Biochemist: A proline in a target loop, set beside helices rich in arginine and hydrophobic side chains, makes a distinctive site. What are the proteins?

Structural biologist: The target is holo-[acyl-carrier-protein] synthase from Leptospira biflexa serovar Patoc, and the binder is a nanobody. Every structure and outcome here is computed, and none has been measured.

Biochemist: Here they are, numbered sequentially along each chain rather than by an antibody scheme.

Target: MLSVGNDIVENERIRELLQKHGDRFLKRVFTDDEVEYCHKHKDPVPFLAGRFACKEAVIKALNLEPGQVADMREIELAGTNFGKKTLVIHGKTEKFFREKGFTGSSVSISHADHYSTAVVVFFKEPK

Starting nanobody: DVQLVESGGGLVQAGGSLRLSCAASGFDDIFAYLYWGRQAPGKGREWVSGIKVFSGTTYYASSVKGRFTISRDNAKNTLYLQMNNLKPEDTALYYCATQIFNDDDPSRSTIYWGQGTQVTVSS

Co-folded model of the target and the binder:
């Protein structure tokens, strides 16, 4: 059993949201740790956009019904010692993930000058 | 204050069409979810269709997919539901709703409902 989600985000759209809404946008979408990490870069916008695309891709892969809500802050991208990125899902969103029968995930993110994209695969591993 | 005012309901023959409208106001809608739901007599509420304001991503219940189309006019802040090929089982009170998330704790939200507009489909 596989489910796939993808999303593409214009970096400039994220910049506009940040300029217009500031902390309200950041607090709604990102954890404090994610905001801190992204702002270590000269331009945080591509890194925020990549994480936004990842969160949207996860929500699409969960295939939620209208009215079911995933808190985007429960979906985090964490690095490993070898630079491998690991998707971490918490809380109610993790419950949705388990209820759909998924046991594992894989994620890939790419950046270009104007766009960031993410692909997420959810799967059920054999017992 | 959040206000949702539906219109466009009525009586229609099976196979016909209606377009519902919902005038929405009183909230910052960048992250709001907008929905159409319905409740038939003697039955529970069911979600029909939804749209995320931010992305424009649309959702449909399987019972209406291919027949109903949700859309939004950003300039007028109006939500629409185009209903085609209507069936008697589509008879219900149709209401729009918005889900507004708590700015300090987005895991918490409040859903605001309109009063609804009646759709009756005769055979």
């Amino acid at each position: 059993m596989l489910s796939v989600g993808n999303d593409i985000v214009e970096n400039e759209r994220i910049r506009e949201l940040l300029q217009k809404h500031g902390d309200r946008f950041l607090k709604r979408v990102f954890t404090d740790d994610e905001v801190e990490y992204c702002h270590k870069h000269k331009d945080p916008v591509p890194f925020l956009a990549g994480r936004f695309a990842c969160k949207e891709a996860v929500i699409k892969a969960l295939n939620l019904e209208p009215g079911q809500v995933a808190d985007m802050r429960e979906i985090e991208l964490a690095g490993t010692n070898f630079g491998k990125k690991t998707l971490v899902i918490h809380g109610k969103t993790e419950k949705f993930f388990r209820e759909k029968g998924f046991t594992g995930s894989s994620v890939s993110i790419s950046h270009a000058d104007h766009y960031s994209t993410a692909v997420v695969v959810f799967f059920k591993e054999p017992k | 204050d959040v206000q949702l005012v539906e219109s466009g309901g009525g009586l229609v023959q099976a196979g016909g069409s209606l377009r519902l409208s919902c005038a929405a106001s009183g909230f910052d809608d960048i992250f709001a979810y907008l929905y159409w739901g319905r409740q038939a007599p003697g039955k529970g509420r069911e979600w029909v269709s939804g749209i995320k304001v931010f992305s424009g991503t649309t959702y449909y219940a399987s019972s209406v997919k291919g027949r109903f189309t949700i859309s939004r006019d950003n300039a007028k802040n109006t939500l629409y539901l185009q209903m085609n090929n209507l069936k008697p089982e589509d008879t219900a009170l149709y209401y729009c709703a918005t889900q507004i998330f708590n700015d300090d704790d987005p895991s918490r939200s409040t859903i605001y409902w309109g009063q609804g507009t009646q759709v009756t489909v005769s055979s």

The starting design is our incumbent, the best so far, and each trial mutates whichever design holds that place. Is predicted binding gained or reduced with F101W?

Structural biologist: Reduced. Phe101 in CDR3 rests against the target's Arg28 and Val69. Tryptophan may be too bulky there, but the variant has no reliable pose to confirm that.

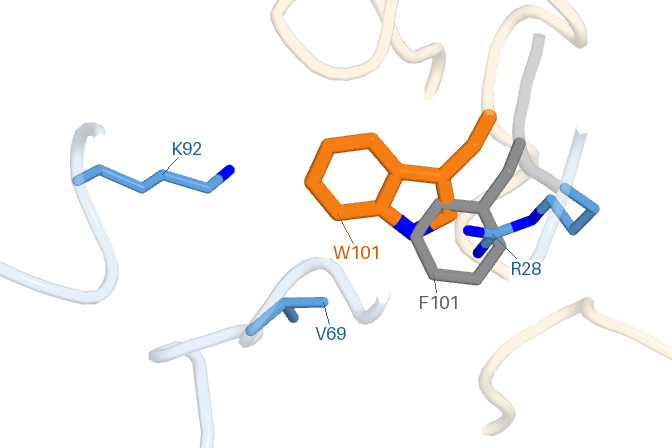
F101W beside target Arg28 and Val69, with the old side chain gray, the new one orange and target residues blue. The close-ups each come from a single predicted structure, whose polar contacts are dashed; the description keeps to bonds found in a majority of the models.

Biochemist: Where does D103Y stand relative to the incumbent?

Structural biologist: About level in the predictions, so it isn't kept. Asp103 in CDR3 forms a salt bridge with target Arg24. Tyrosine, whose placement is uncertain, lacks the charge, so that bridge seems dispensable.

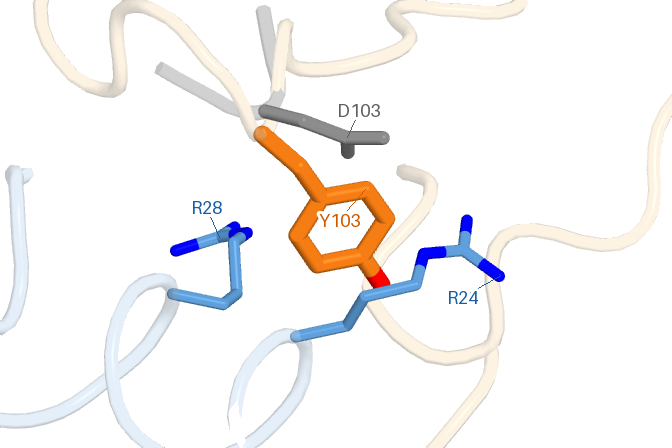
D103Y beside target Arg24 and Arg28.

Biochemist: Is F31W/F101Y a neutral change?

Structural biologist: No, it's predicted to be detrimental. Phe31 in CDR1 lies against target Phe25, Arg28 and Val29, while the binder's Phe101 also meets that arginine. Both side chains grow and become more polar, but without a dependable pose or separate mutations, neither can be blamed.

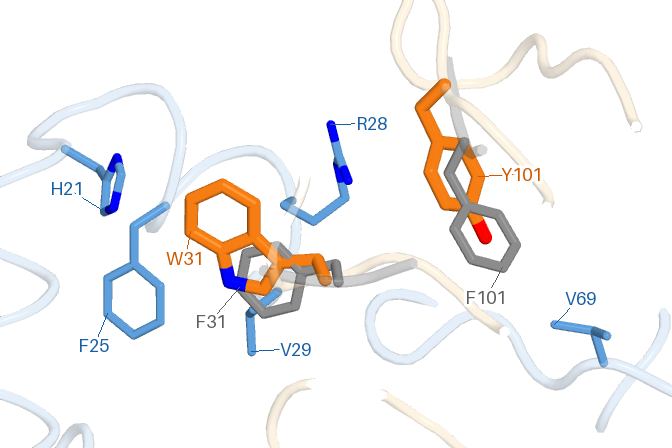
F31W/F101Y with target Phe25, Arg28, Val29 and Val69.

Biochemist: Does F54A/S107E gain or lose binding?

Structural biologist: It's predicted to lose. Phe54 in CDR2 contacts target Arg13, Leu17 and Phe52, whereas Ser107 in CDR3 only grazes target Asp71. Removing the ring or bringing like charges together could each hurt, and the variant's geometry is unresolved.

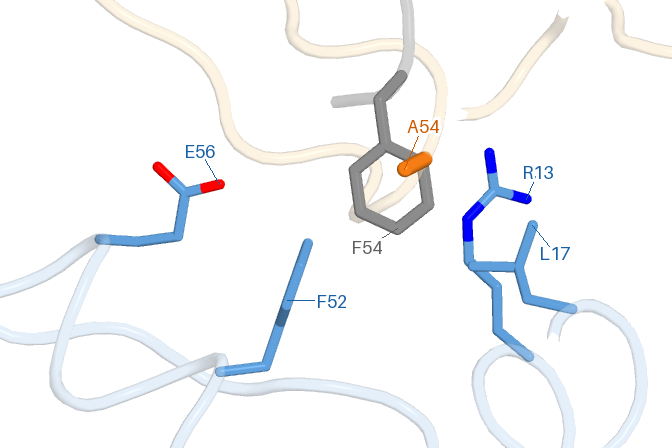
F54A with target Arg13, Leu17 and Phe52.

Biochemist: How does Y59H compare with the incumbent?

Structural biologist: Behind it in predicted binding. Tyr59 in CDR2 sits against that loop proline, target Pro66. Smaller, more polar histidine may cover it less well, though it can't be placed with confidence.

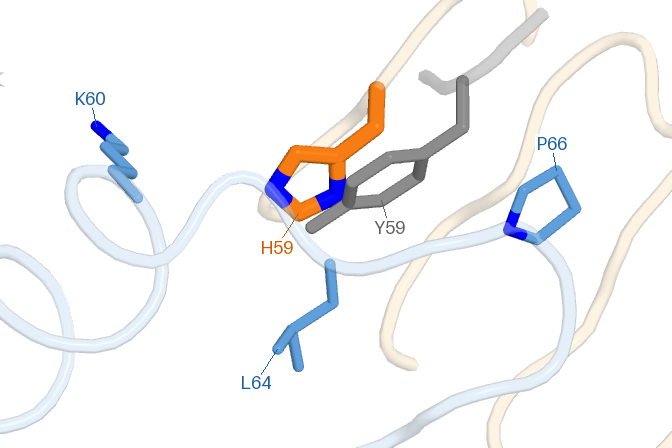
Y59H near target Leu64 and Pro66.

Biochemist: Is Y33H neutral for binding?

Structural biologist: No, it's predicted to be beneficial, and it becomes the incumbent. This CDR1 position touches target Val69 with either side chain, so the contacts don't explain the gain.

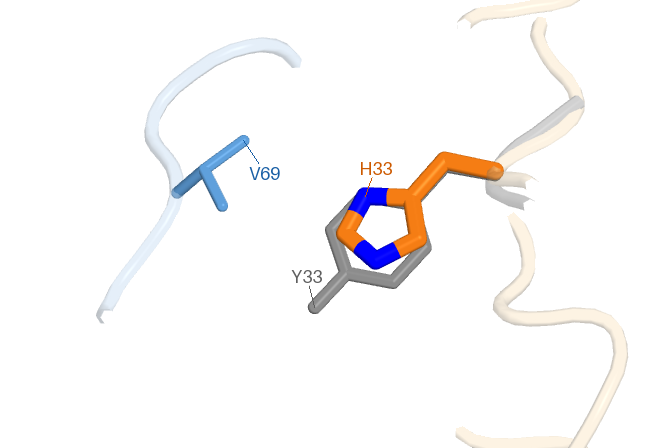
Y33H beside target Val69.

Biochemist: With His33 carried forward, is binding gained or reduced by I30S?

Structural biologist: Reduced, by prediction. Ile30 in CDR1 leans on target Leu17 and His21 at the start, and on His21 in the incumbent. Serine probably offers too little nonpolar surface, although its pose is uncertain.

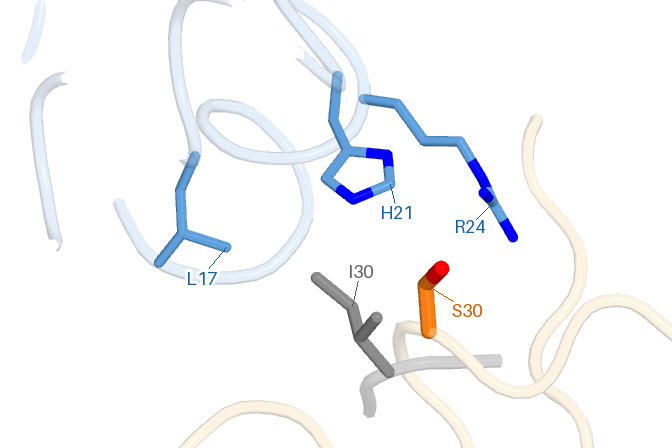
I30S near target Leu17 and His21.

Biochemist: Where does Y59M stand?

Structural biologist: Roughly level in computed binding, so tyrosine stays. The binder's Tyr59 now meets target Leu64 and Pro66, and methionine keeps the proline contact. A long hydrophobic side chain can apparently stand in for the ring.

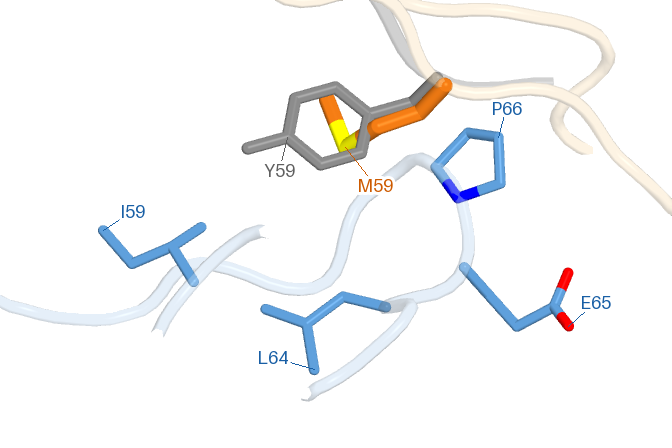
Y59M with target Leu64, Glu65 and Pro66.

Biochemist: Is K52A/F54L a neutral change?

Structural biologist: No, it's predicted to help, and both mutations are kept. In CDR2, Ala52 gives up lysine's salt bridge to target Glu56 and makes no lasting contact. Leu54 preserves phenylalanine's packing against target Leu17, Phe25 and Phe52, and the backbone hydrogen bond to Arg13. Elsewhere, binder Ile30 gains contact with target Arg24 and a backbone hydrogen bond to Arg28, while binder Pro106 leaves that arginine.

Leucine may fit the hydrophobic patch more easily, or stripping water from lysine may cost more than its bridge repays. The trial can't separate the two.

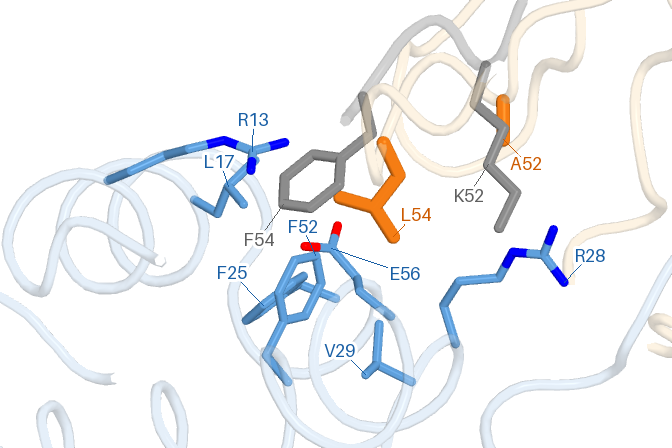
K52A/F54L with target Arg13, Leu17, Phe25, Phe52 and Glu56.

Biochemist: Is binding gained or reduced with F31W/Y59A?

Structural biologist: Greatly reduced, the prediction says. In the incumbent, Phe31 lies on target Arg24 and Arg28, and binder Tyr59 spans target Ile59, Leu64, Glu65 and Pro66. Crowding the first patch while uncovering the second is a plausible cause, but no trustworthy pose emerges.

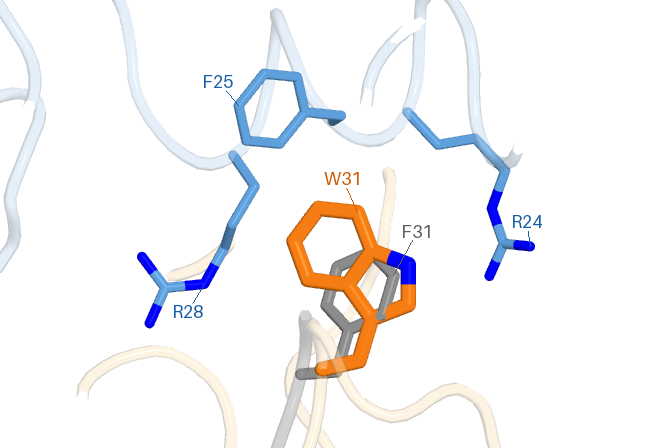
F31W with target Arg24, Phe25 and Arg28.

Biochemist: Where does H33W fall against the incumbent?

Structural biologist: About level as modelled, so histidine stays. Tryptophan still touches target Val69. The salt bridge to target Arg24 passes from binder Asp28 to Asp29, and binder Asp103 settles against that arginine, while binder Ile30 loses its links to target Arg24 and Arg28. These shifts may cancel out.

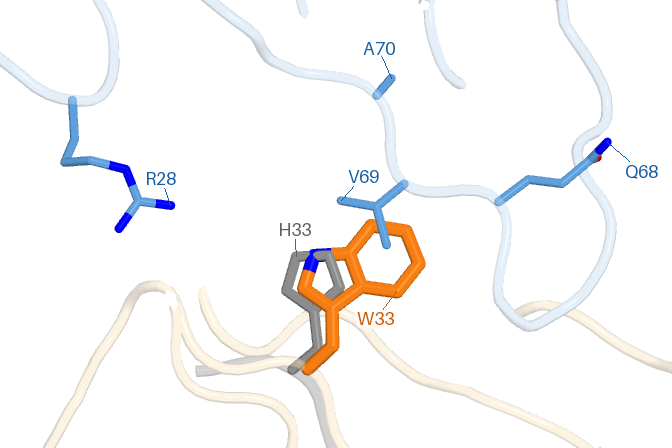
H33W near target Gln68, Val69 and Ala70.

Biochemist: Is L54Y neutral?

Structural biologist: No, it's expected to weaken binding. Tyrosine keeps the backbone hydrogen bond to target Arg13 and the contact with Phe52, but trades Leu17 and Phe25 for Met72. That nonpolar patch may poorly accommodate a longer side chain tipped with a hydroxyl. Contacts around target Arg24 and Arg28 also rearrange.

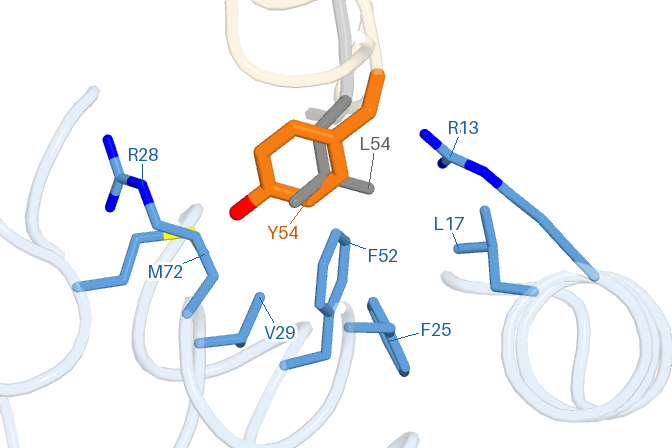
L54Y with target Arg13, Leu17, Phe25, Phe52 and Met72.

Biochemist: Does F31V raise or lower predicted binding?

Structural biologist: It lowers it. The binder's Phe31 offers target Arg24 and Arg28 a broad aromatic face, which suits arginine, whereas valine scarcely reaches them. Binder Tyr59 also loses touch with target Glu65.

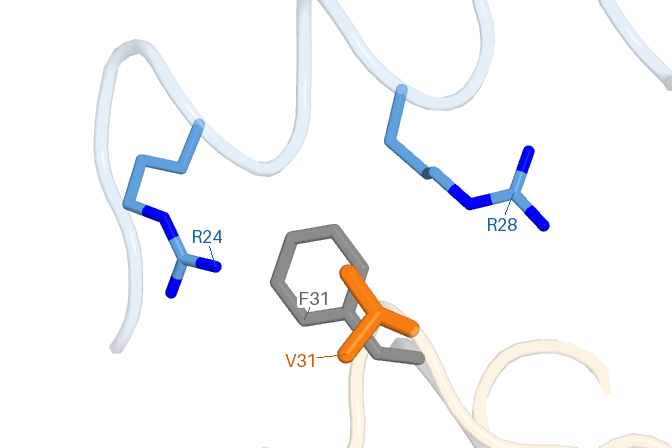
F31V beside target Arg24 and Arg28.

Biochemist: Where does H33Y stand relative to the incumbent?

Structural biologist: Ahead in predicted binding, and it takes over. The contact with target Val69 persists. Binder Asp29 replaces Asp28 in bridging to target Arg24, binder Pro106 returns to target Arg28, and binder Ile30 lets go of both arginines.

This reverses Y33H, so the preference seems to depend on the background, which now includes K52A/F54L. Similar shifts accompany L54Y, however, so these contacts alone don't explain the gain.

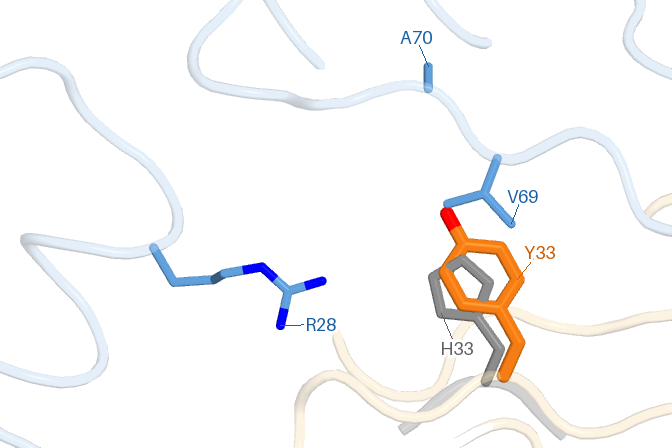
H33Y near target Arg28, Val69 and Ala70.

Biochemist: Is Y35I a neutral mutation?

Structural biologist: No, it's computed to be detrimental. Tyr35 in CDR1 lies against target Gly67, where the lack of a side chain lets a ring approach the backbone. Isoleucine makes no stable contact and is probably too short, although binder Tyr59 does pick up target Ile59.

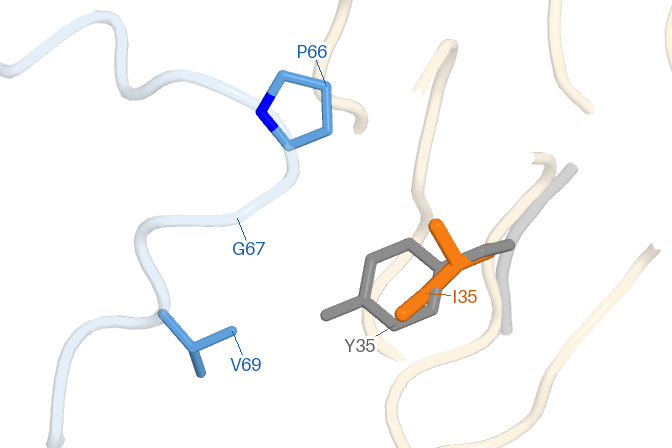
Y35I with target Pro66, Gly67 and Val69.

Biochemist: Is binding gained or reduced with I30H/Y59V?

Structural biologist: Sharply reduced in the prediction. Binder His30 keeps the contact with target His21, adds a hydrogen bond to it and reaches Lys20. Binder Phe31 and Pro106 gain target His21 and Arg73, respectively. Binder Val59 retains target Glu65 and Pro66 but loses Leu64. Either mutation could be responsible, and added contacts evidently don't guarantee a better design.

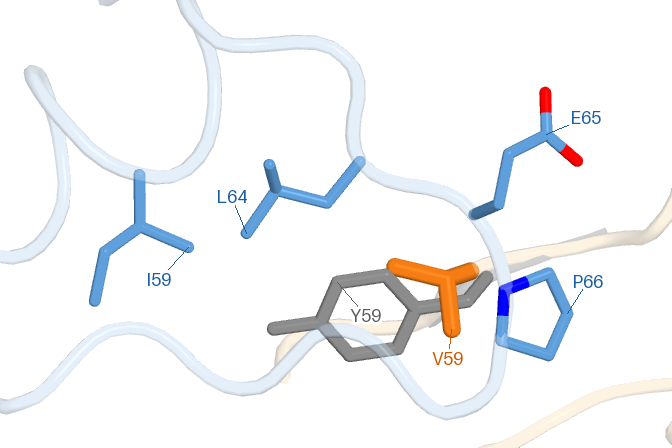
Y59V with target Leu64, Glu65 and Pro66.

Biochemist: Which design comes out best overall?

Structural biologist: The one carrying K52A/F54L, with tyrosine restored at position 33. Its predicted binding is far better than the starting design's, and its interface is modelled with confidence.

Final nanobody: DVQLVESGGGLVQAGGSLRLSCAASGFDDIFAYLYWGRQAPGKGREWVSGIAVLSGTTYYASSVKGRFTISRDNAKNTLYLQMNNLKPEDTALYYCATQIFNDDDPSRSTIYWGQGTQVTVSS

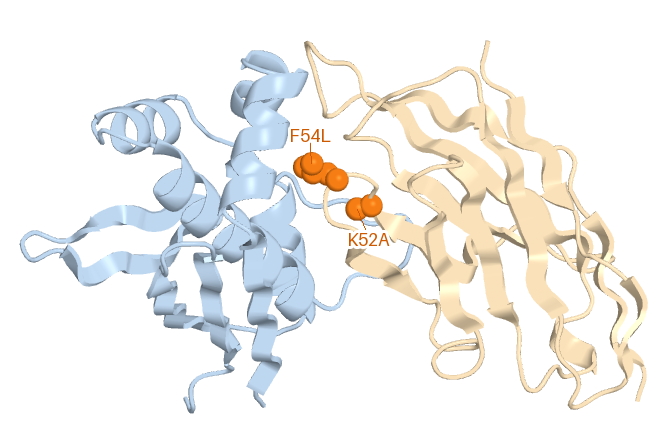
The whole final complex, with the target pale blue, the binder pale orange and the K52A/F54L side chains as orange spheres.

Biochemist: So what does this target want from a binder?

Structural biologist: On the helices, the predictions favor nonpolar side chains of the appropriate size. Binder Leu54, paired with a small Ala52, covers target Leu17 and Phe52 and makes a backbone hydrogen bond to Arg13, while binder Ser55 hydrogen-bonds to target Glu56. Binder Ile30 covers target His21, and phenylalanines at binder positions 31 and 101 lie against the arginine patch. Binder Asp29 and Asp103 pair with target Arg24, though the charge at 103 looks optional.

On the loop, they favor broad side chains with reach: binder Tyr35 over target Gly67, and binder Tyr59, or methionine in its place, over target Pro66 alongside the framework's unvaried Trp47. Binder position 33 accepts several rings against target Val69, with tyrosine preferred in the final background.

They disfavor serine at binder position 30, valine at 31, isoleucine at 35, tyrosine at 54, histidine at 59 and tryptophan at 101. Small residues at 59 also look risky, though that evidence comes only from paired mutations.